# Antibody Fv substitutions against a short chain dehydrogenase

The target is a short chain dehydrogenase from the Terrabacteria group.

Target sequence: METTQKIALVTGGSRGLGRNSAIALSRKGIDVIVTYHTRKDEAESVVKEIEGNGRKAAALQLDAGDVSSFEAFESKLSNVHLEAFA

Starting Fv, with heavy (H:) and light (L:) chains each numbered sequentially: VH: QVQLQQSGAELARPGASVKLSCKATGYTFTDYIIQWVKQRPGQGMEWIGAINPYYGATRYTQKFKGKATLTADKSSSTAFMQLRSLASEDSAVYYCAREPSIFKGRDDTYWGQGTTLTVSS VL: QAVVTQESALTTSPGETVTLTCRSSTGAITEYNDVNWVQEKPDHLFTGLIGGITNRTPGVPARFSGSLIGDKAALTITGAQTEDEAIYFCALLYKDHWVFGGGTKLTVL

Co-folded model of the target and the binder:
Amino acid sequence: METTQKIALVTGGSRGLGRNSAIALSRKGIDVIVTYHTRKDEAESVVKEIEGNGRKAAALQLDAGDVSSFEAFESKLSNVHLEAFA
Amino acid sequence: QVQLQQSGAELARPGASVKLSCKATGYTFTDYIIQWVKQRPGQGMEWIGAINPYYGATRYTQKFKGKATLTADKSSSTAFMQLRSLASEDSAVYYCAREPSIFKGRDDTYWGQGTTLTVSS
Amino acid sequence: QAVVTQESALTTSPGETVTLTCRSSTGAITEYNDVNWVQEKPDHLFTGLIGGITNRTPGVPARFSGSLIGDKAALTITGAQTEDEAIYFCALLYKDHWVFGGGTKLTVL
């Protein structure tokens, strides 16, 4: 099986430098997962902009200060990996 | 209207193999993961595994590695599960279900009607 | 290894509000987790009710709602109806697979 597609994970990608990085990556043909802690609306706005660039995107919640959010996040990333590619 | 139509009931002997089908309609088959679940009285619901129909990539719970094989046929929009070396504990109802999609922003799920497998000695 | 625990049975009456819970052996269920609720009616009729802990599947009646209560996921039926008599399963996404609870048999008398 050939794995040719890259997916970038941008932590804190809902605004500021993270948002700009996520959008820039999408312009380079890279699918993007952005994380947010509390601002789901902002993260979804970034997702819609990336989708408008013709790339796949998703917003996943992550609290860098809460270990339980890391385990849940890793579970969701496992499903994203299967959904997006092998 | 999303629909998953599963094949009809199966009666099999111990040691045989069976191939169950799950035909998807009402959406783009290759866009969503298809998962498979086993239901036995007293054992509850067990997740068997899942397949990405676009790439053919699969995952299995350890218990079902070597027992179940998941495949998909893009041209017929049909997912399949083969169960080998059948034994009485394989008697169950088997469901296919479409997983929610993170990339599509969809949290909805859809289930087939189930296929009853009876393994009688 | 995760074990998901639900009440084995609950009884309610038409018009009453009933809440079913879903608990994980691996720790609290939080807003970061993913939990689905599924209804099983006779003849293996499965209907997805709730995904993503709170999101009602299109076509599911508004009396069904999903939430977090303390460290558990919850399914609340506000104004239960006789056709809601069914078995309800929750499923928790854990690592790379789904773990189902044992199911709650809801009786509506």
């Amino acid at each position: 099986m050939e794995t040719t597609q890259k997916i970038a994970l941008v932590t804190g990608g809902s605004r500021g430098l993270g948002r700009n990085s996520a959008i820039a990556l999408s312009r380079k043909g890279i699918d993007v997962i952005v994380t947010y802690h509390t601002r789901k609306d902002e993260a979804e706005s970034v997702v819609k902009e990336i989708e408008g660039n013709g790339r796949k995107a998703a917003a996943l919640q992550l609290d860098a200060g809460d270990v339980s959010s890391f385990e849940a996040f890793e579970s969701k990333l496992s499903n994203v990996h299967l959904e997006a590619f092998a | 209207q999303v629909q998953l139509q599963q094949s009809g009931a199966e009666l099999a002997r111990p040691g045989a193999s069976v191939k169950l089908s799950c035909k998807a309609t009402g959406y783009t088959f290759t866009d969503y993961i298809i998962q498979w679940v086993k239901q036995r009285p007293g054992q509850g619901m067990e997740w068997i595994g899942a397949i990405n129909p676009y790439y053919g990539a699969t995952r299995y719970t350890q218990k079902f590695k070597g027992k179940a094989t998941l495949t998909a046929d893009k041209s017929s929009s049909t997912a399949f599960m083969q169960l080998r070396s059948l034994a009485s504990e394989d008697s169950a109802v088997y469901y296919c279900a479409r997983e929610p999609s993170i990339f599509k922003g969809r949290d909805d799920t859809y289930w087939g009607q189930g296929t009853t497998l009876t393994v009688s000695s | 290894q995760a074990v998901v625990t639900q009440e084995s049975a609950l009884t309610t009456s038409p018009g009453e509000t009933v809440t079913l819970t879903c608990r994980s052996s691996t720790g609290a269920i939080t807003e970061y987790n993913d939990v689905n609720w599924v209804q099983e009616k006779p003849d293996h009729l499965f209907t997805g009710l709730i995904g993503g802990i709170t999101n009602r599947t299109p076509g599911v009646p508004a009396r069904f709602s999903g939430s977090l209560i303390g460290d558990k996921a919850a399914l609340t039926i506000t104004g239960a109806q006789t056709e809601d008599e069914a078995i309800y399963f929750c499923a928790l996404l854990y690592k790379d697979h789904w773990v189902f609870g044992g199911g709650t048999k809801l009786t509506v008398l």

All structures and binding effects here are predicted by computation, not measured.

## Trial 1: H:Y55K

In the starting design, the first reference, H:Y55 of CDR-H2 lies against target A84 and F85 and hydrogen bonds to the A84 backbone. With lysine here, predicted affinity increases, and the variant becomes the reference. H:K55 hydrogen bonds to target T3 and, along with H:N52 and H:Y54, touches A86. A flexible, positive side chain may suit this edge of the site better than a ring.

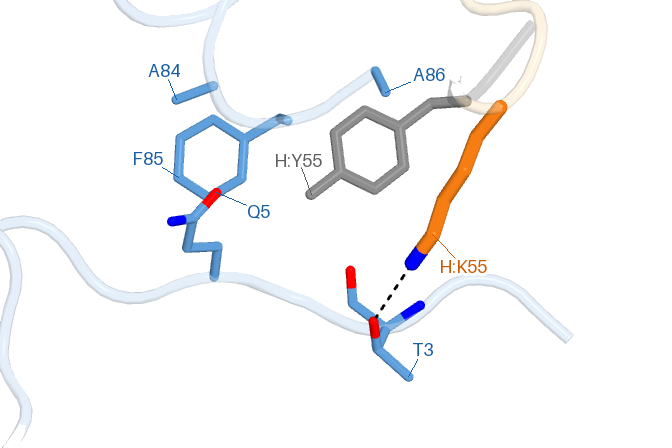
H:Y55K, with the old side chain gray and the new one orange, near target T3, A84, F85 and A86 in blue. Only one of the repeated predictions is pictured each time, with dashes for its possible hydrogen bonds; the text counts only contacts that most of the models share.

## Trial 2: H:N52L/L:E31P/L:Y32S

H:N52 hydrogen bonds to the target backbone at L82 and E83. In CDR-L1, L:E31 grazes target Q61, while L:Y32 covers Q61, D63 and S69. Together the substitutions are predicted to weaken binding, so the reference stays. The variant yields no reliable model of the complex, which leaves the cause open. Losing the asparagine amide or the tyrosine ring could contribute, as could proline's constraint on the loop.

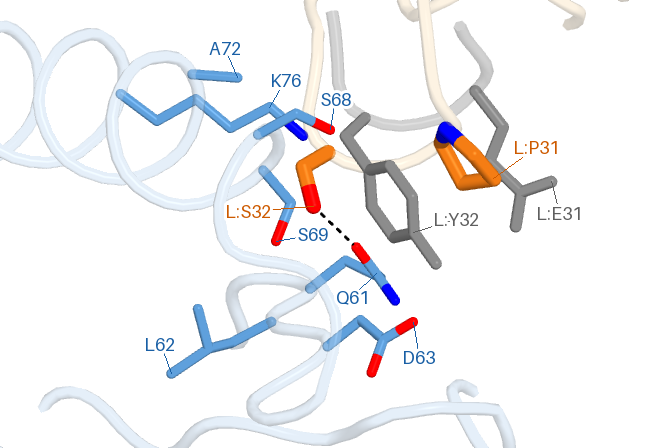
L:Y32S and L:E31P near target Q61, D63, S69 and K76.

## Trial 3: H:N52S/L:D96S

H:N52 bonds to the backbone of target L82 and E83, and L:D96 in CDR-L3 only brushes target S78. Computed binding goes up sharply, and both serines are carried forward. H:S52 keeps the backbone bonds and fits against L82, while L:S96 hydrogen bonds to S78 and, through its backbone, S75. Nearby, H:Y54 gains a bond to target K56. Small hydroxyl side chains probably let the loops settle closer, though neither substitution can be credited alone.

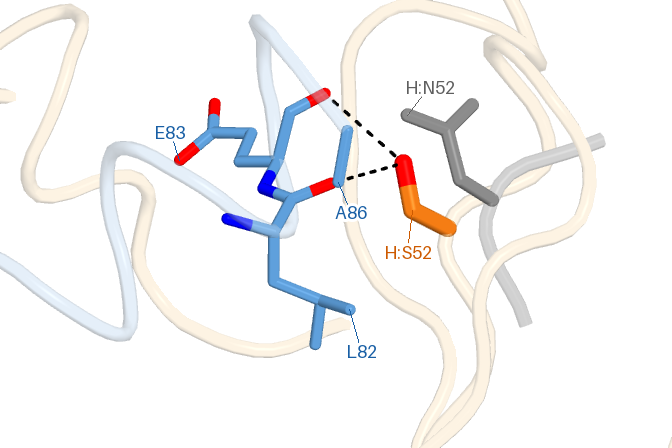
H:N52S beside target L82, E83 and A86.

## Trial 4: H:I102N

H:I102 in CDR-H3 rests on target K76, N79 and V80. Asparagine is predicted to improve binding and joins the reference. It still touches K76 and N79 and adds a hydrogen bond to N79. H:R59 also bonds to N79, and L:D34 forms a salt bridge with K76. These polar surroundings seem to favor a compact polar residue over a branched hydrocarbon.

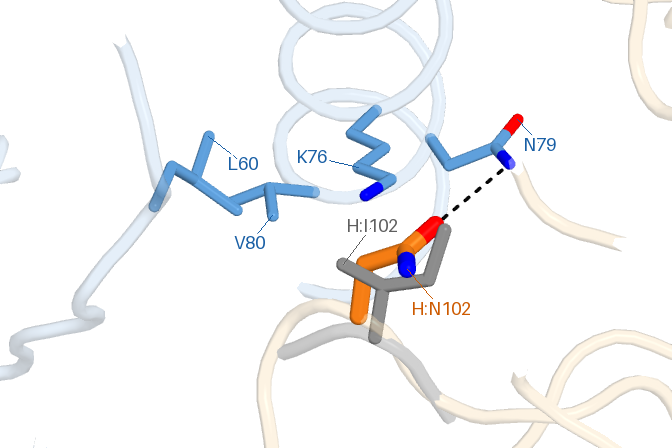
H:I102N among target L60, K76, N79 and V80.

## Trial 5: H:P100G

H:P100 in CDR-H3 makes no lasting contact with the target. Glycine leaves predicted affinity essentially unchanged and is not kept. The backbones of H:N102 and H:F103 gain hydrogen bonds to target E83, but H:S52 loses its bond to that residue and the L:D34 salt bridge disappears. A looser loop may simply trade some contacts for others.

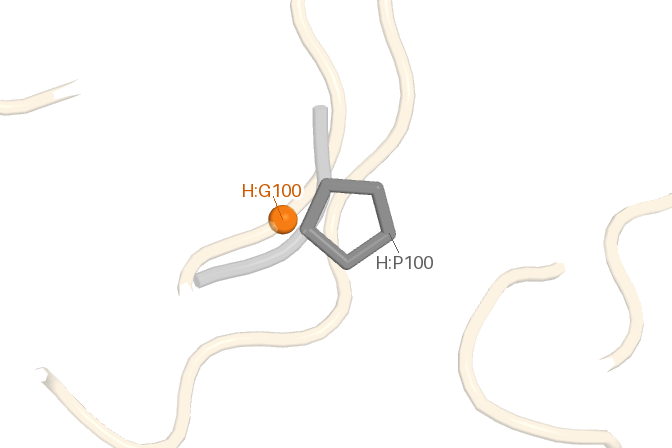
H:P100G, with no target residue near enough to draw.

## Trial 6: H:Y54H/H:K55D/H:T58V

In CDR-H2, H:Y54 bonds to target K56 and lies against A84 and F85, H:K55 touches A86, and H:T58 skims L82. The predicted effect is strongly negative, and the reference stands. H:H54 has no stable partner and H:S52 loses its E83 bond, while H:D55 and H:V58 touch what their predecessors did. A weakened CDR-H2 grip is the likely cause, perhaps helped along by the charge reversal at H:55.

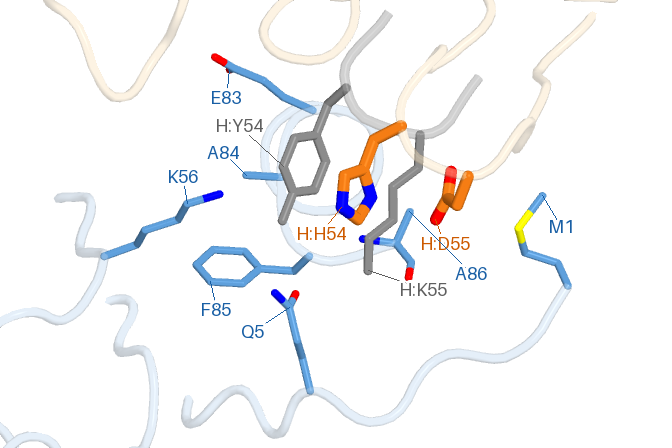
H:Y54H and H:K55D near target K56, A84, F85 and A86.

## Trial 7: L:T54S

L:T54 in CDR-L2 has no consistent target partner. Computed binding holds level with serine, so the reference keeps threonine. Serine does not engage the target either, and losing a methyl group outside the interface presumably matters little.

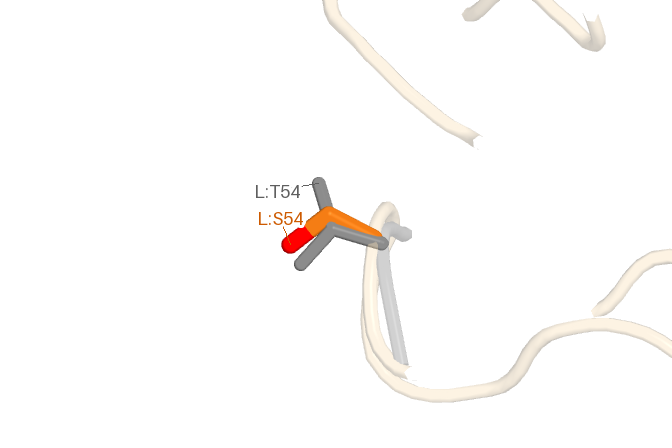
L:T54S, with no target residue within drawing range.

## Trial 8: L:Y32N

L:Y32 spans target Q61, D63 and S69, hydrogen bonds to D63, and bonds to K76 through its backbone. Predicted affinity decreases with asparagine, and tyrosine stays. L:N32 retains S69 and the backbone bond and now hydrogen bonds to Q61, but it no longer reaches D63. The ring's reach and broad surface appear to be worth more than the replacement bond.

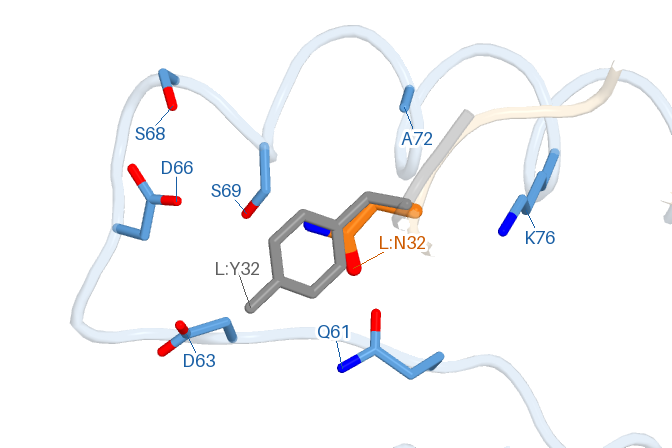
L:Y32N facing target Q61, D63, S69 and K76.

## Trial 9: H:R59K

H:R59 in CDR-H2 hydrogen bonds to target S78, including its backbone, and to N79. The predicted effect of lysine is neutral, and the reference is retained. H:K59 gives up S78 but keeps the N79 bond and leans on L82. Either long, positive hydrogen bond donor seems adequate here.

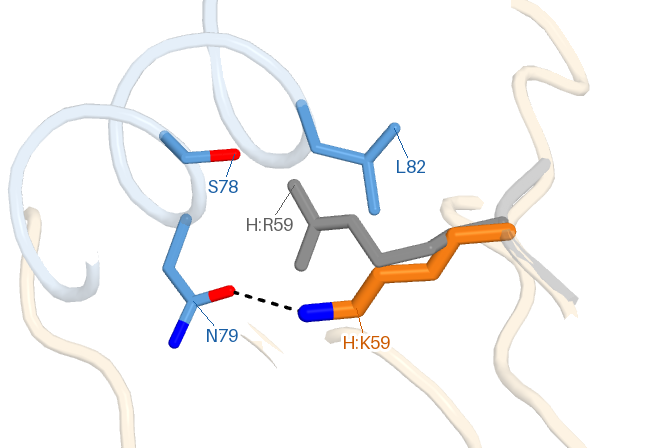
H:R59K alongside target S78, N79 and L82.

## Trial 10: H:N102S

H:N102 touches target K76 and hydrogen bonds to N79. Serine is predicted neither to strengthen nor to weaken binding, so asparagine remains. H:S102 makes only glancing contacts with L60, K76, V80 and E83, and the L:D34 salt bridge is lost. This suggests that asparagine's advantage over isoleucine owes more to being small and polar than to any particular bond.

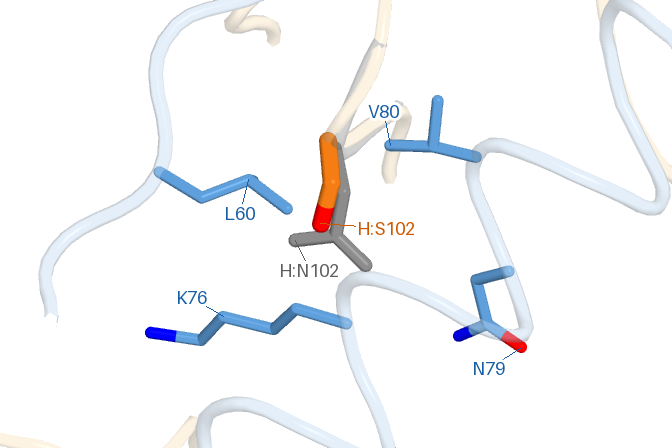
H:N102S among target L60, K76, N79 and V80.

## Trial 11: H:Y54H/L:K95R

H:Y54 engages target K56, A84 and F85, while L:K95 in CDR-L3 bonds through its backbone to target E71 and S75. Predicted affinity is about the same, and the pair is not adopted. L:R95 repeats the lysine's contacts, as expected for backbone bonds. H:H54 touches A84 and bonds to its backbone. Histidine is tolerated here, so the loss in trial 6 probably involves the other substitutions or the combination.

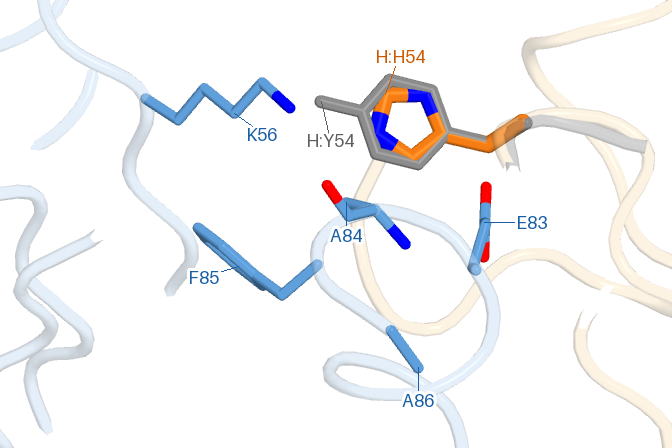
H:Y54H near target K56, A84 and F85.

## Trial 12: H:K55Y/H:N102I

This pair restores starting residues where H:K55 touches target A86 and H:N102 meets K76 and N79. Computed binding goes down steeply, and the reference holds. The Fv shifts on the target: H:Y55 now meets target Q5, I7, D31 and V80, H:I102 meets target I33 and A58, and H:I33 leaves L82 and E83. The more hydrophobic residues may favor a different placement at the expense of the established contacts.

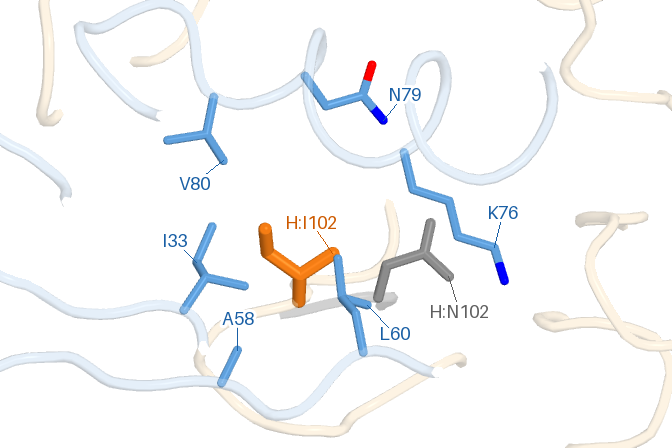
H:N102I with target I33, A58, K76 and N79.

## Trial 13: H:F103L/H:G105K/L:T57N

H:F103 in CDR-H3 lies among target K56, A58, V80, E83, A84 and F85. Neither H:G105 nor L:T57, in CDR-L2, has a regular partner. The set is predicted to strengthen binding and becomes the reference. H:L103 fits against target A57, V80 and E83, while H:K105 forms a salt bridge with E51 and bonds to the target A57 backbone. L:N57 remains unengaged, and H:N102 moves to target L60. The new charge pair is a plausible source of the gain, but it is not tested alone.

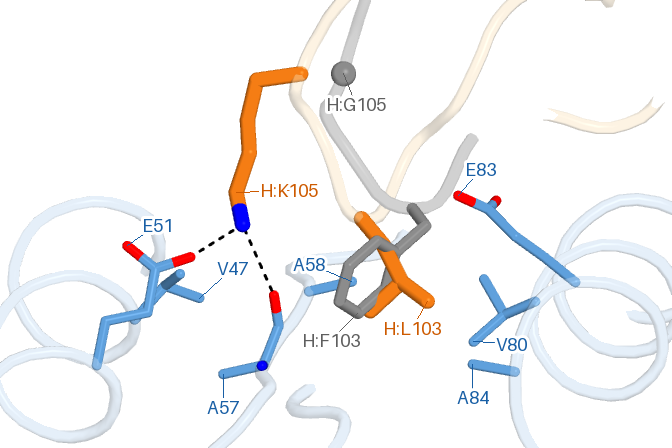
H:F103L and H:G105K near target E51, A57, V80 and E83.

## Trial 14: H:L103T

H:L103 sits against target A57, V80 and E83. Threonine is predicted to impair binding, so leucine stays. H:T103 adds hydrogen bonds to E83 but loses target A57, and H:S52 lets go of E83. This partly hydrophobic patch probably needs nonpolar bulk more than extra hydrogen bonds.

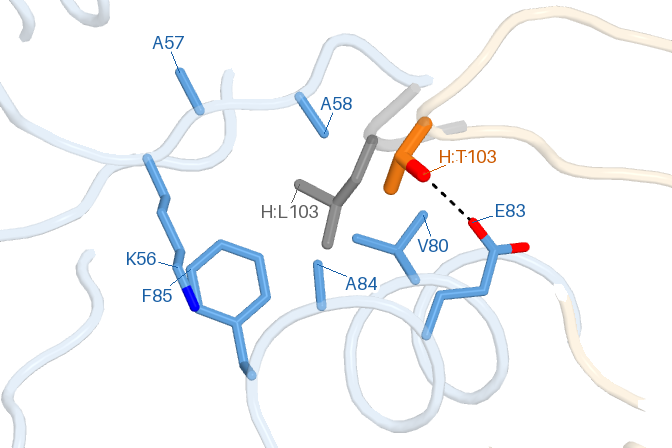
H:L103T beside target A57, V80 and E83.

## Trial 15: H:E99G/L:L93F/L:Y94L

H:E99 in CDR-H3 grazes target N79. In CDR-L3, L:L93 rests on target S75 and L:Y94 on E71. Predicted affinity decreases greatly, and the set is dropped. L:F93 extends to N79, but L:L94 only skims E71 and S75, and H:G99 has no stable contact. The salt bridge from H:K105 to E51 also breaks, suggesting that the combination disturbs CDR-H3 beyond the substituted position.

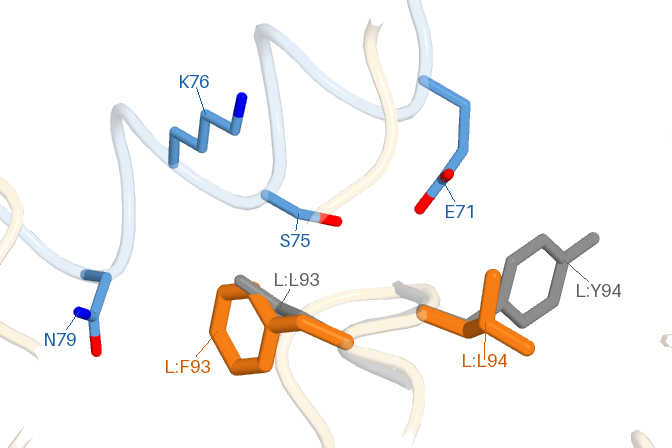
L:L93F and L:Y94L along target E71, S75, K76 and N79.

## Trial 16: H:R59S/H:K104R/H:K105Y

H:R59 bonds to target S78 and N79, H:K104 brushes E83, and H:K105 pairs with E51. These substitutions are predicted to impair binding severely, leaving the reference in place. H:R104 gains a salt bridge with E83, but H:S59 loses the arginine's hydrogen bonds, and H:Y105 lies on target K40 and E44 instead of pairing with E51. H:L103 also slips off target A57 and V80. The losses likely outweigh the new bridge.

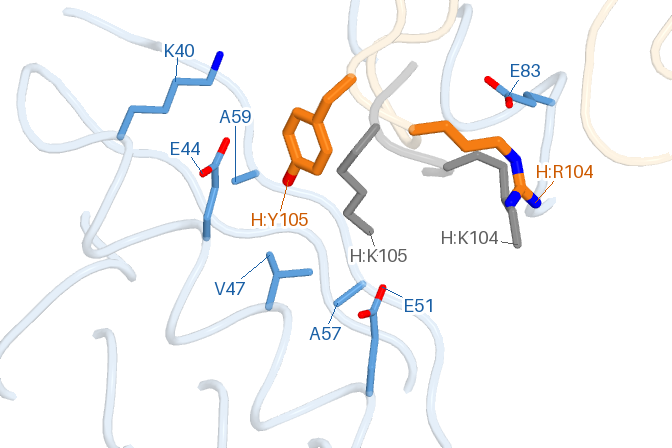
H:K105Y and H:K104R with target K40, E44, E51 and E83.

## Trial 17: L:E31L/L:Y94N/L:S96Y

L:E31 lightly touches target Q61, L:Y94 lies on E71, and L:S96 hydrogen bonds to S75 and S78. The predicted effect is large and negative, so none is kept. L:L31 remains peripheral, L:N94 leaves E71, and L:Y96 touches S78 without the serine's bonds. L:K95 also loses its backbone bond to E71. The likeliest explanation is a poorer fit of CDR-L3 along the target helix.

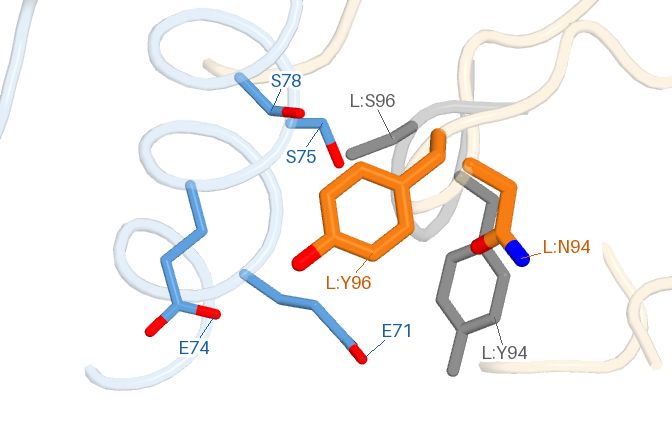
L:S96Y and L:Y94N along target E71, E74, S75 and S78.

## The final design

The best design is the reference from trial 13, carrying H:N52S/H:Y55K/H:I102N/H:F103L/H:G105K/L:T57N/L:D96S. Its predicted binding is far better than that of the start, and its interface is modelled with confidence.

Final sequences: VH: QVQLQQSGAELARPGASVKLSCKATGYTFTDYIIQWVKQRPGQGMEWIGAISPYKGATRYTQKFKGKATLTADKSSSTAFMQLRSLASEDSAVYYCAREPSNLKKRDDTYWGQGTTLTVSS VL: QAVVTQESALTTSPGETVTLTCRSSTGAITEYNDVNWVQEKPDHLFTGLIGGITNRNPGVPARFSGSLIGDKAALTITGAQTEDEAIYFCALLYKSHWVFGGGTKLTVL

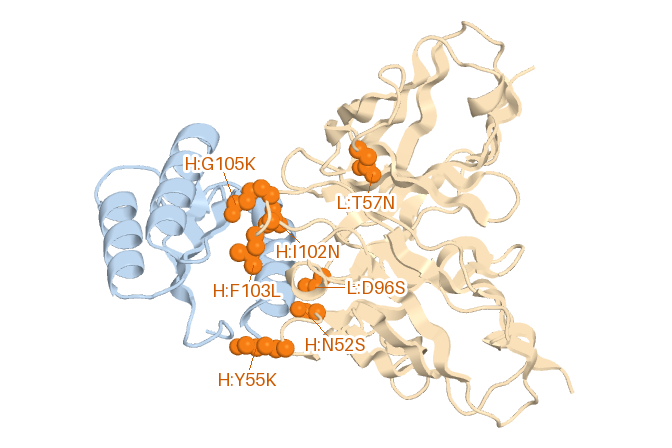
The final complex, with the target pale blue, the binder pale orange and side chains that differ from the start as orange spheres.

## What this target wants from a binder

The predictions favor a binder that follows the target's helical stretch from E71 to F85. Small hydrogen bonding side chains suit H:52, against the L82 and E83 backbone, and L:96, beside S78, although their benefit is seen only jointly. H:102 favors a compact polar residue, asparagine or serine, and H:59 accepts arginine or lysine facing N79. H:I33 and H:S101 also contact this helix but are never varied.

Larger side chains are favored around these positions. Tyrosine at L:32 covers target Q61, D63 and S69, leucine does better than threonine at H:103 beside V80, and lysine does better than tyrosine at H:55, though its final contacts do not explain why. Combined substitutions also support lysine at H:105, opposite target E51, and keeping L:L93 and L:Y94 on S75 and E71.

The predictions argue against shrinking L:32, making H:103 small and polar, or returning isoleucine to H:102. Less certainly, since these come only in combinations, they disfavor bulk at H:52 or L:96, an acid at H:55, and losing the positive side chains at H:59 and H:105. A new hydrogen bond or salt bridge is not enough to raise predicted affinity when it comes at the cost of established contacts.